Client: The target is a Flavobacterium response regulator, or possibly one domain of it: MQNHKNMQIALVDDDSDEATIFQIALELIGIDSKFNYYERAFDFLSHIENPKNSLPDIVFVDMKMPKISGQEMIAKIKENTRFDSIKAIIYTAHISEAQKLAMEAMGPYEFFIKPTELEDLIAMLKGIISNHK

The starting minibinder is: HELTEEEEEEEEREKLERSIRILYEAAESLPEERKSEELRKIIEKFKEYVEKGEPSKVTKEDLLEIERLIYEDFNDELLIKFIRIIIRLKERQ

Structure prediction before any mutation:
Amino acid sequence: MQNHKNMQIALVDDDSDEATIFQIALELIGIDSKFNYYERAFDFLSHIENPKNSLPDIVFVDMKMPKISGQEMIAKIKENTRFDSIKAIIYTAHISEAQKLAMEAMGPYEFFIKPTELEDLIAMLKGIISNHK
Amino acid sequence: HELTEEEEEEEEREKLERSIRILYEAAESLPEERKSEELRKIIEKFKEYVEKGEPSKVTKEDLLEIERLIYEDFNDELLIKFIRIIIRLKERQ
């Protein structure tokens, strides 16, 4: 497995319990990463808009959040080429066929269904992290 | 779109069951040589419910027991925090 020191990983999800699950998986993988959790999309967007703040390498975004969908959040990130280095991934418990079609129409976004098994979550994260430059 | 009361209850049940499956897997992955016999026994109880597709049959008393044993054997603060989340979800059932 490739070791990515100081990789910055963000999670945007209105359910803070998801941050705990994510952190358990990251600790079991054992990479040296910085994990930042944002309960609100606004807080994440404000963070990256500040030029003094570093950008995450990867952000996982829940599709269903109050006030702004994950799809809308990714669109806002894509509006500014300064954020092109951020790999944005939709990470959601459920997706309807209509939502799936909408995501496919947006072009080359990756999305993953939140695994019900920890082993699958670890494998997903390992794959995503391994493929990151 | 706000969820109906029934939809909120179903989402909470799904979250509870997923969380119990994740707890079982995390506890199973702890180093075997540090697990007490008591911890191994309670993990086997969780395994049986998870494999039968009945993780919600894990009781609050079971969760309190595995919390104590993981604390005693490993003092794993993150896993203890996670167990407390599951206890809170169980109390809502």

Where do they meet?

Consultant: Binder helices 1 and 4 face the target's acidic Asp15, Asp17 and Glu18, its hydrophobic Ile21, Ile24 and Leu118, and a further acidic pair, Glu117 and Glu119. All structures and outcomes here are computed, not measured in an assay.

Client: The first trial is His1→Asn, at a binder loop residue with no steady target contact. Does it hurt or help?

Consultant: It is predicted to hurt badly. No reliable bound arrangement emerges, which the contacts don't explain. The start remains the working design.

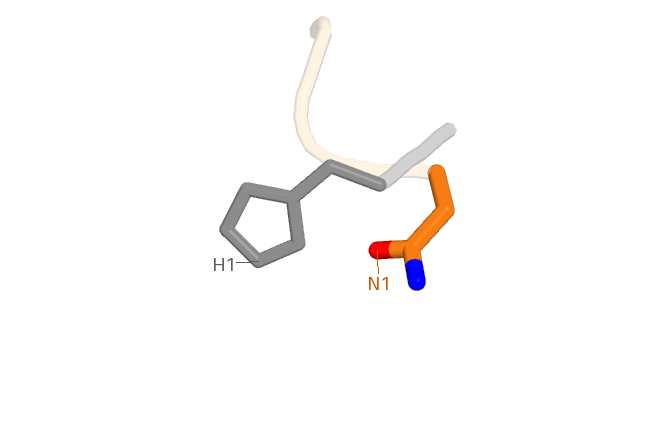
His1→Asn overlaid on the earlier pose, with no target residue near enough to draw; close-ups show old side chains gray, new ones orange and target residues blue. The close-ups each come from a single predicted structure, whose polar contacts are dashed; only those that persist from model to model count as bonds in the text.

Client: Take Glu14→His with Glu25→Asn, in helix 1. Glu14 hydrogen-bonds to target His94. Glu25 lies against target Glu117 and Leu118, near Glu119, and hydrogen-bonds to the backbone there. Worse or better?

Consultant: Worse, the prediction says. His14 rests on target Thr116, and Asn25 keeps only Leu118. The lost hydrogen bonds may outweigh new packing by binder Arg21 and Ala26, but neither replacement can be singled out.

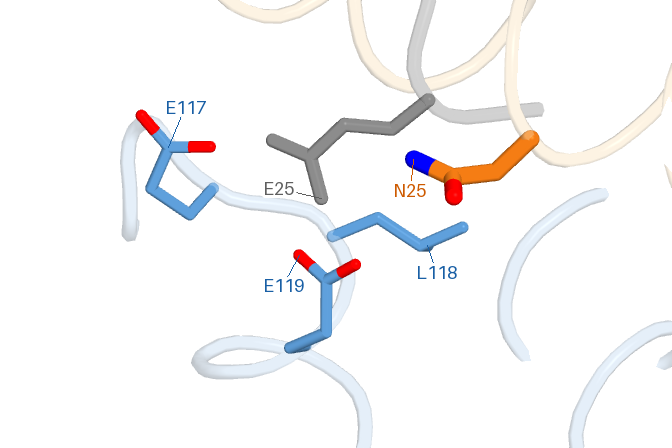
Glu25→Asn beside target Glu117, Leu118 and Glu119.

Client: Also in helix 1, Glu11 grazes target Lys64, and Lys15 forms salt bridges with target Asp15 and Asp17. Does Glu11→Ala with Lys15→Arg raise, lower or preserve binding?

Consultant: It lowers predicted binding sharply, leaving no trustworthy pose. Arginine keeps the charge, so its shape or the loss of Glu11 could be responsible.

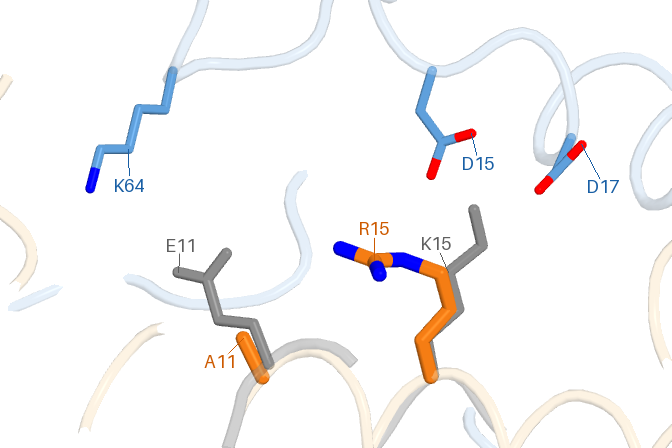
Lys15→Arg and Glu11→Ala overlaid on the earlier pose, with target Asp15, Asp17 and Lys64.

Client: Glu25 sits near two like charges, and Ala26 brushes target Ile24 and Leu118. Does Glu25→Arg with Ala26→Val hurt or help?

Consultant: It helps in the model and becomes the working design. Arg25 packs against target Leu118 and Glu119 and forms a salt bridge with the latter, while Val26 also skims target Leu28. Turning repulsion into attraction is a plausible reason, though the replacements share the credit.

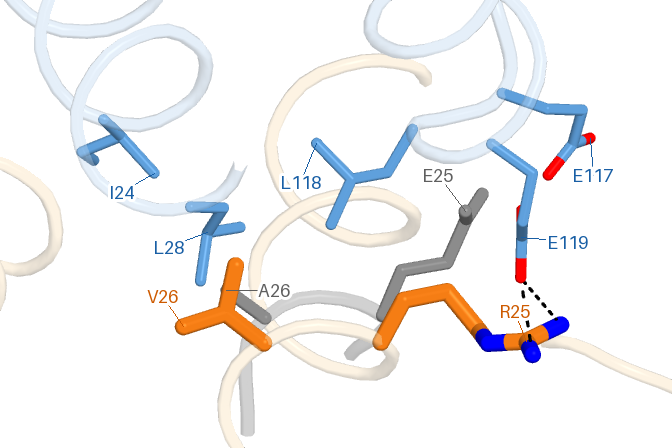
Glu25→Arg and Ala26→Val with target Ile24, Leu28, Glu117, Leu118 and Glu119.

Client: Ser19, in helix 1, only just reaches target Ile21. Is binding worse or better with Ser19→Tyr?

Consultant: Better, as computed, so Tyr19 joins the working design. It lies against target Asp17 and Ile21 and hydrogen-bonds to target Glu18, while binder Ile22 gains packing on Ile21. The ring probably fills space that serine leaves empty.

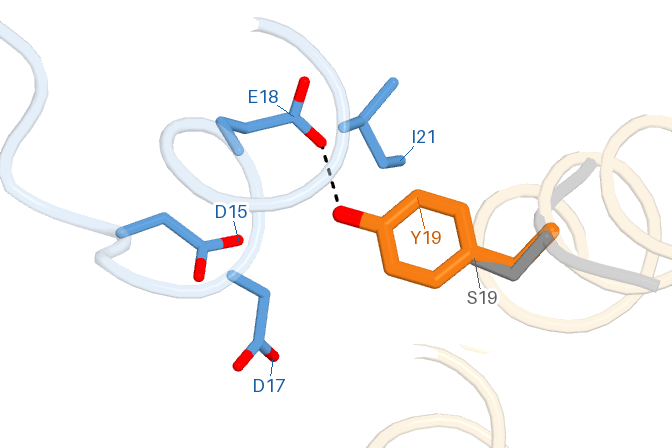
Ser19→Tyr with target Asp15, Asp17, Glu18 and Ile21.

Client: Loop residue Leu3 grazes target Lys64. Arg18, in helix 1, pairs with target Glu18, hydrogen-bonds to the Pro115 backbone and lies against Pro115 and Thr116. What does Leu3→Asp with Arg18→Trp do to binding?

Consultant: It lowers it greatly, by prediction. Asp3 makes no lasting contact. Trp18 covers target Pro115 through Glu117 and bonds to the Thr116 backbone, but the salt bridge is gone, and binder Lys15 and Tyr19 lose target Asp17. Those losses may explain it, though Asp3 could contribute.

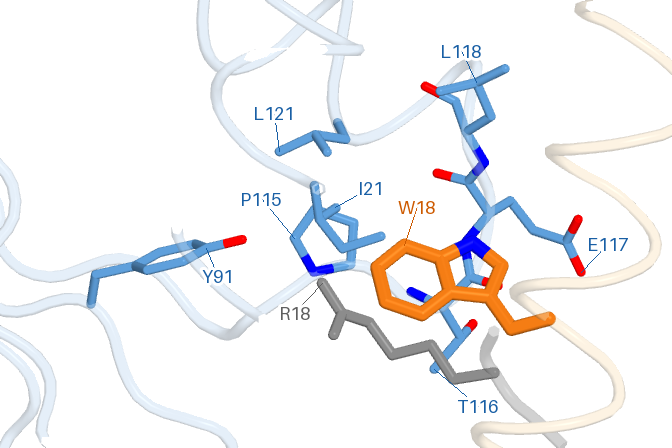
Arg18→Trp with target residues including Pro115, Thr116 and Glu117.

Client: Tyr19 touches target Asp17, Glu18 and Ile21. Does Tyr19→Gln hurt or help?

Consultant: It is expected to hurt severely. Gln19 retains only Ile21, suggesting that a flexible amide cannot cover the surface the ring does.

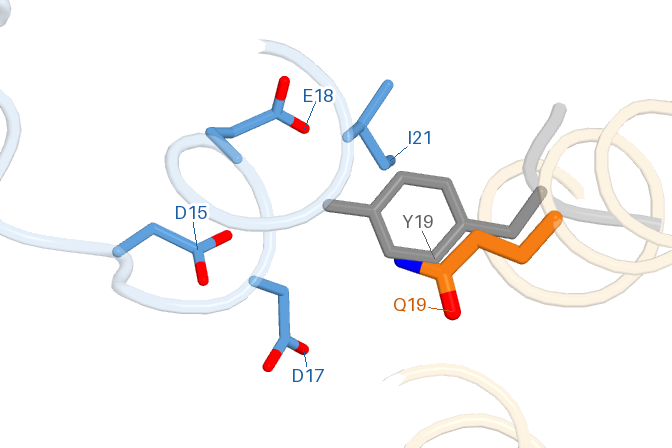
Tyr19→Gln with target Asp15, Asp17, Glu18 and Ile21.

Client: Lys15 pairs with target Asp15 and Asp17, and Arg25 with target Glu119. Worse or better with Lys15→Ile and Arg25→Phe?

Consultant: Far worse in the model. Ile15 loses steady contact, while Phe25 packs against target Leu28, Leu118 and Glu119. Extra packing and a new backbone hydrogen bond from binder Arg18 apparently cannot offset the missing salt bridges.

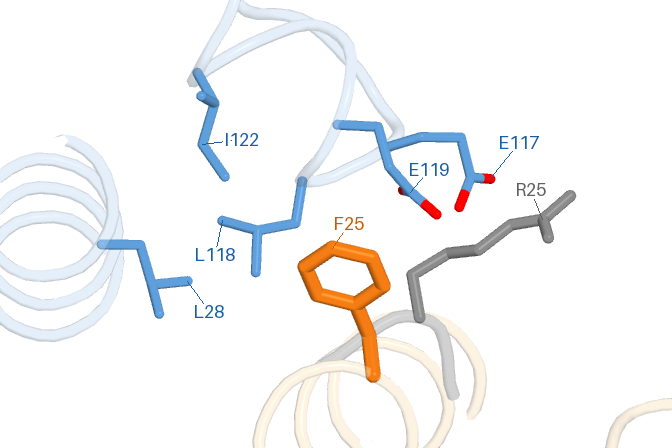
Arg25→Phe with target residues including Leu28, Leu118 and Glu119.

Client: Glu11 brushes target Lys64, and Ile22, in helix 1, sits against target Ile21 and Leu118. Does Glu11→Arg with Ile22→Arg raise, lower or preserve binding?

Consultant: It lowers computed binding drastically, and no dependable pose is found. A charge between hydrophobic side chains is probably costly, but Glu11 changes too, as in an earlier trial that loses the pose.

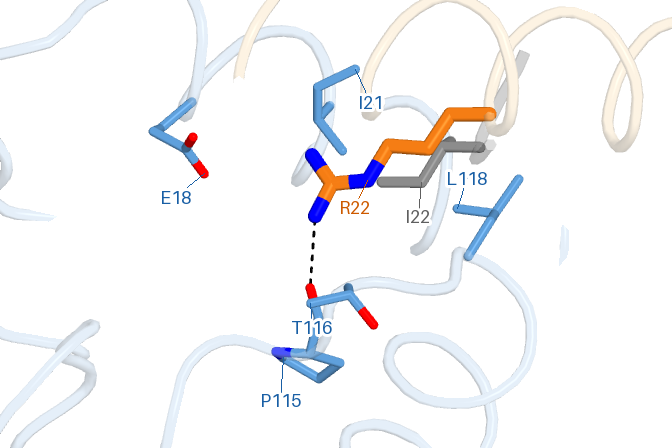
Ile22→Arg with target residues including Ile21 and Leu118.

Client: Arg25 lies on target Leu118 and pairs with Glu119. Does Arg25→Lys hurt or help?

Consultant: Neither, by prediction, and Arg25 stays. Lysine keeps the packing and the salt bridge, so either long, positive side chain seems to serve.

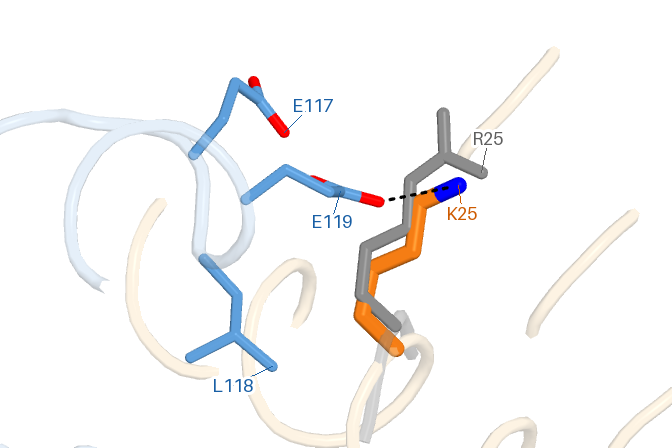
Arg25→Lys with target Glu117, Leu118 and Glu119.

Client: In helix 4, Ile85 rests against target Asp17 and Thr20. Is Ile85→Asp worse or better?

Consultant: Worse, as modelled. Asp85 gives up Thr20 and puts a negative charge beside Asp17, which also loses its salt bridge to binder Lys15. Repulsion probably unsettles that cluster.

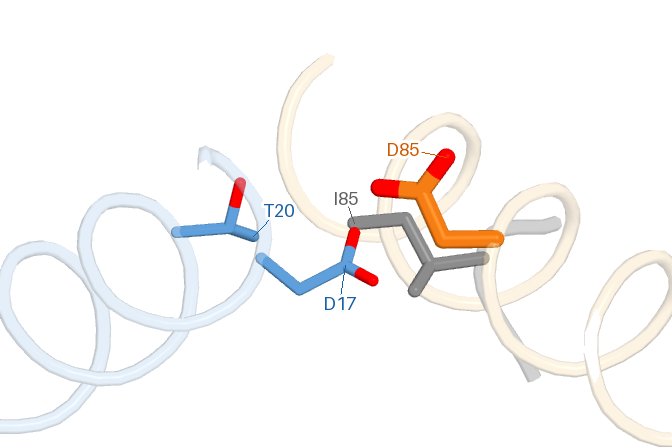
Ile85→Asp with target Asp17 and Thr20.

Client: Ser29, in helix 1, has no consistent target contact. Does Ser29→Leu raise, lower or preserve binding?

Consultant: It raises predicted binding, and the working design takes it on. Leu29 only grazes target Leu118, so contacts explain little. Leucine's greater preference for helices may contribute.

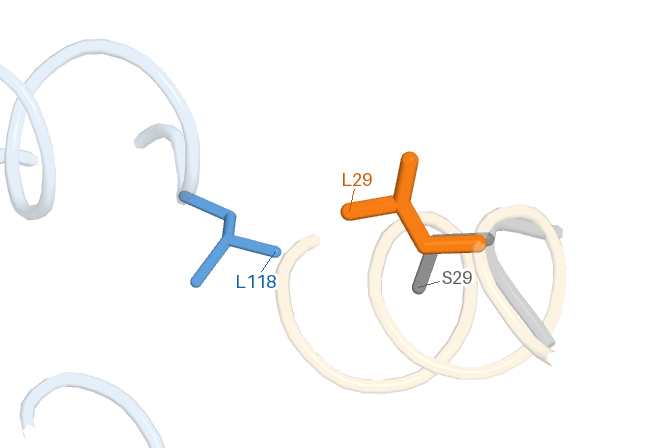
Ser29→Leu beside target Leu118.

Client: Tyr19 lies on target Asp17 and Ile21 and bonds to Glu18. Does Tyr19→His hurt or help?

Consultant: Neither, in the model, so Tyr19 remains. His19 keeps both packing contacts and hydrogen-bonds to Asp17 instead, though binder Ile22 loses target Leu118. A ring with a polar group appears to be what counts.

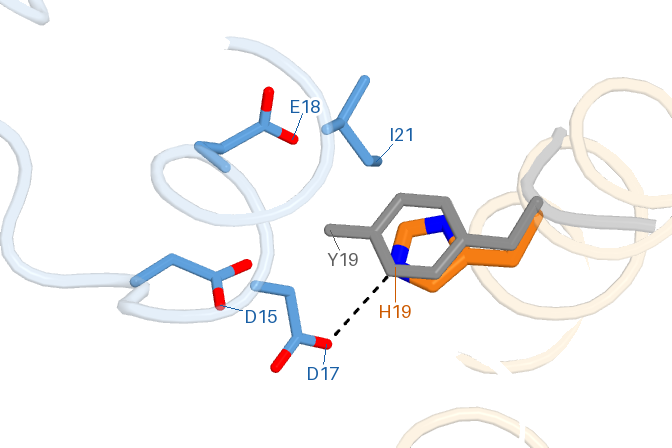
Tyr19→His with target Asp15, Asp17, Glu18 and Ile21.

Client: Leu78, in helix 4, fits against target Gln23, Ile24 and Glu27. Worse or better with Leu78→Pro?

Consultant: Worse, according to the prediction. Pro78 merely skims those residues and target Thr20. It probably lacks the reach, and it may also strain the helix.

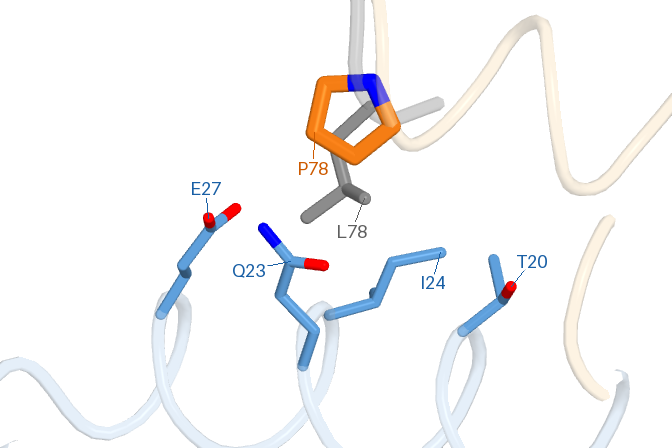
Leu78→Pro with target Thr20, Gln23, Ile24 and Glu27.

Client: Arg25 combines packing with a salt bridge to target Glu119. What does Arg25→Met do to binding?

Consultant: It lowers it, as computed. Met25 still lies against target Leu118 and Glu119, but the salt bridge goes, and binder Val26 slips off Leu118. Given that lysine holds level, charge seems to matter beyond length.

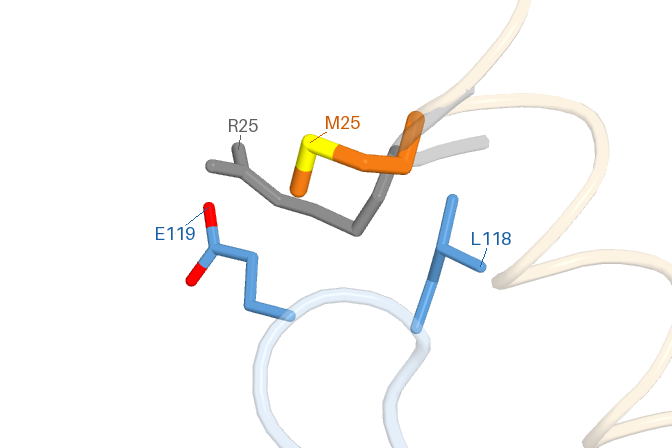
Arg25→Met with target Leu118 and Glu119.

Client: Lys15 bridges target Asp15 and Asp17. Does Lys15→Met hurt or help?

Consultant: It is predicted to hurt. Met15 makes no steady contact, though binder Arg18 gains a hydrogen bond to the backbone of target Thr116. Methionine is similar in length, which points to the lost charge.

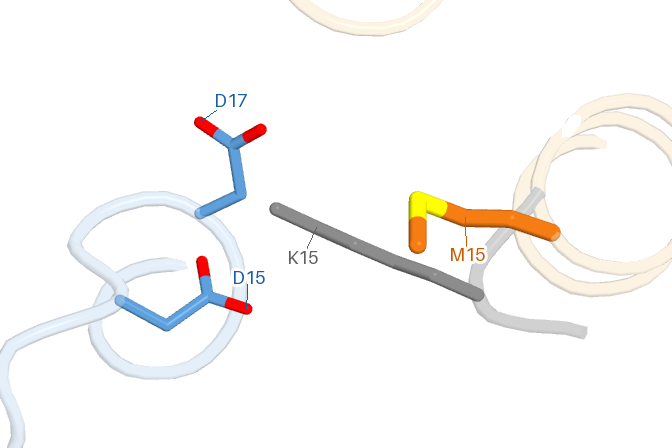
Lys15→Met with target Asp15 and Asp17.

Client: Which design comes out best overall?

Consultant: The one carrying Ser19→Tyr, Glu25→Arg, Ala26→Val and Ser29→Leu. It has a confidently modelled interface and is predicted to bind far better than the start: HELTEEEEEEEEREKLERYIRILYRVAELLPEERKSEELRKIIEKFKEYVEKGEPSKVTKEDLLEIERLIYEDFNDELLIKFIRIIIRLKERQ

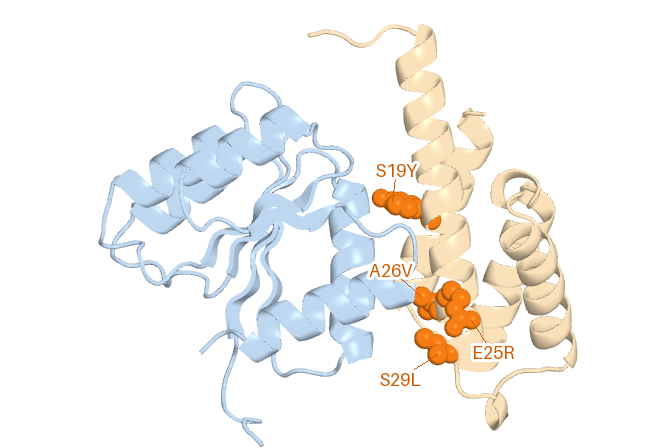
The final complex, with the target pale blue, the binder pale orange and side chains differing from the start as orange spheres.

Client: What does this target want from a binder?

Consultant: The predictions favor positive charges around a hydrophobic center. Binder Lys15 serves target Asp15 and Asp17, and arginine or lysine at 25 serves target Glu119. Binder Arg18, Arg21 and Arg88 pair with target Glu18, Glu117 and Asp17 respectively, though no trial isolates their value.

Between them, binder Ile22, Val26, Leu78, Phe82 and Ile85 cover target Thr20, Ile21, Ile24 and Leu118. Binder position 19 favors a polar ring, tyrosine or histidine, and 29 favors leucine over serine.

The predictions argue against methionine in place of the charges at 15 or 25, glutamine at 19, proline at 78 and aspartate at 85. Asparagine at 1 also fares badly, for no evident reason, and paired trials suggest caution in replacing Glu11, Arg18 or Ile22.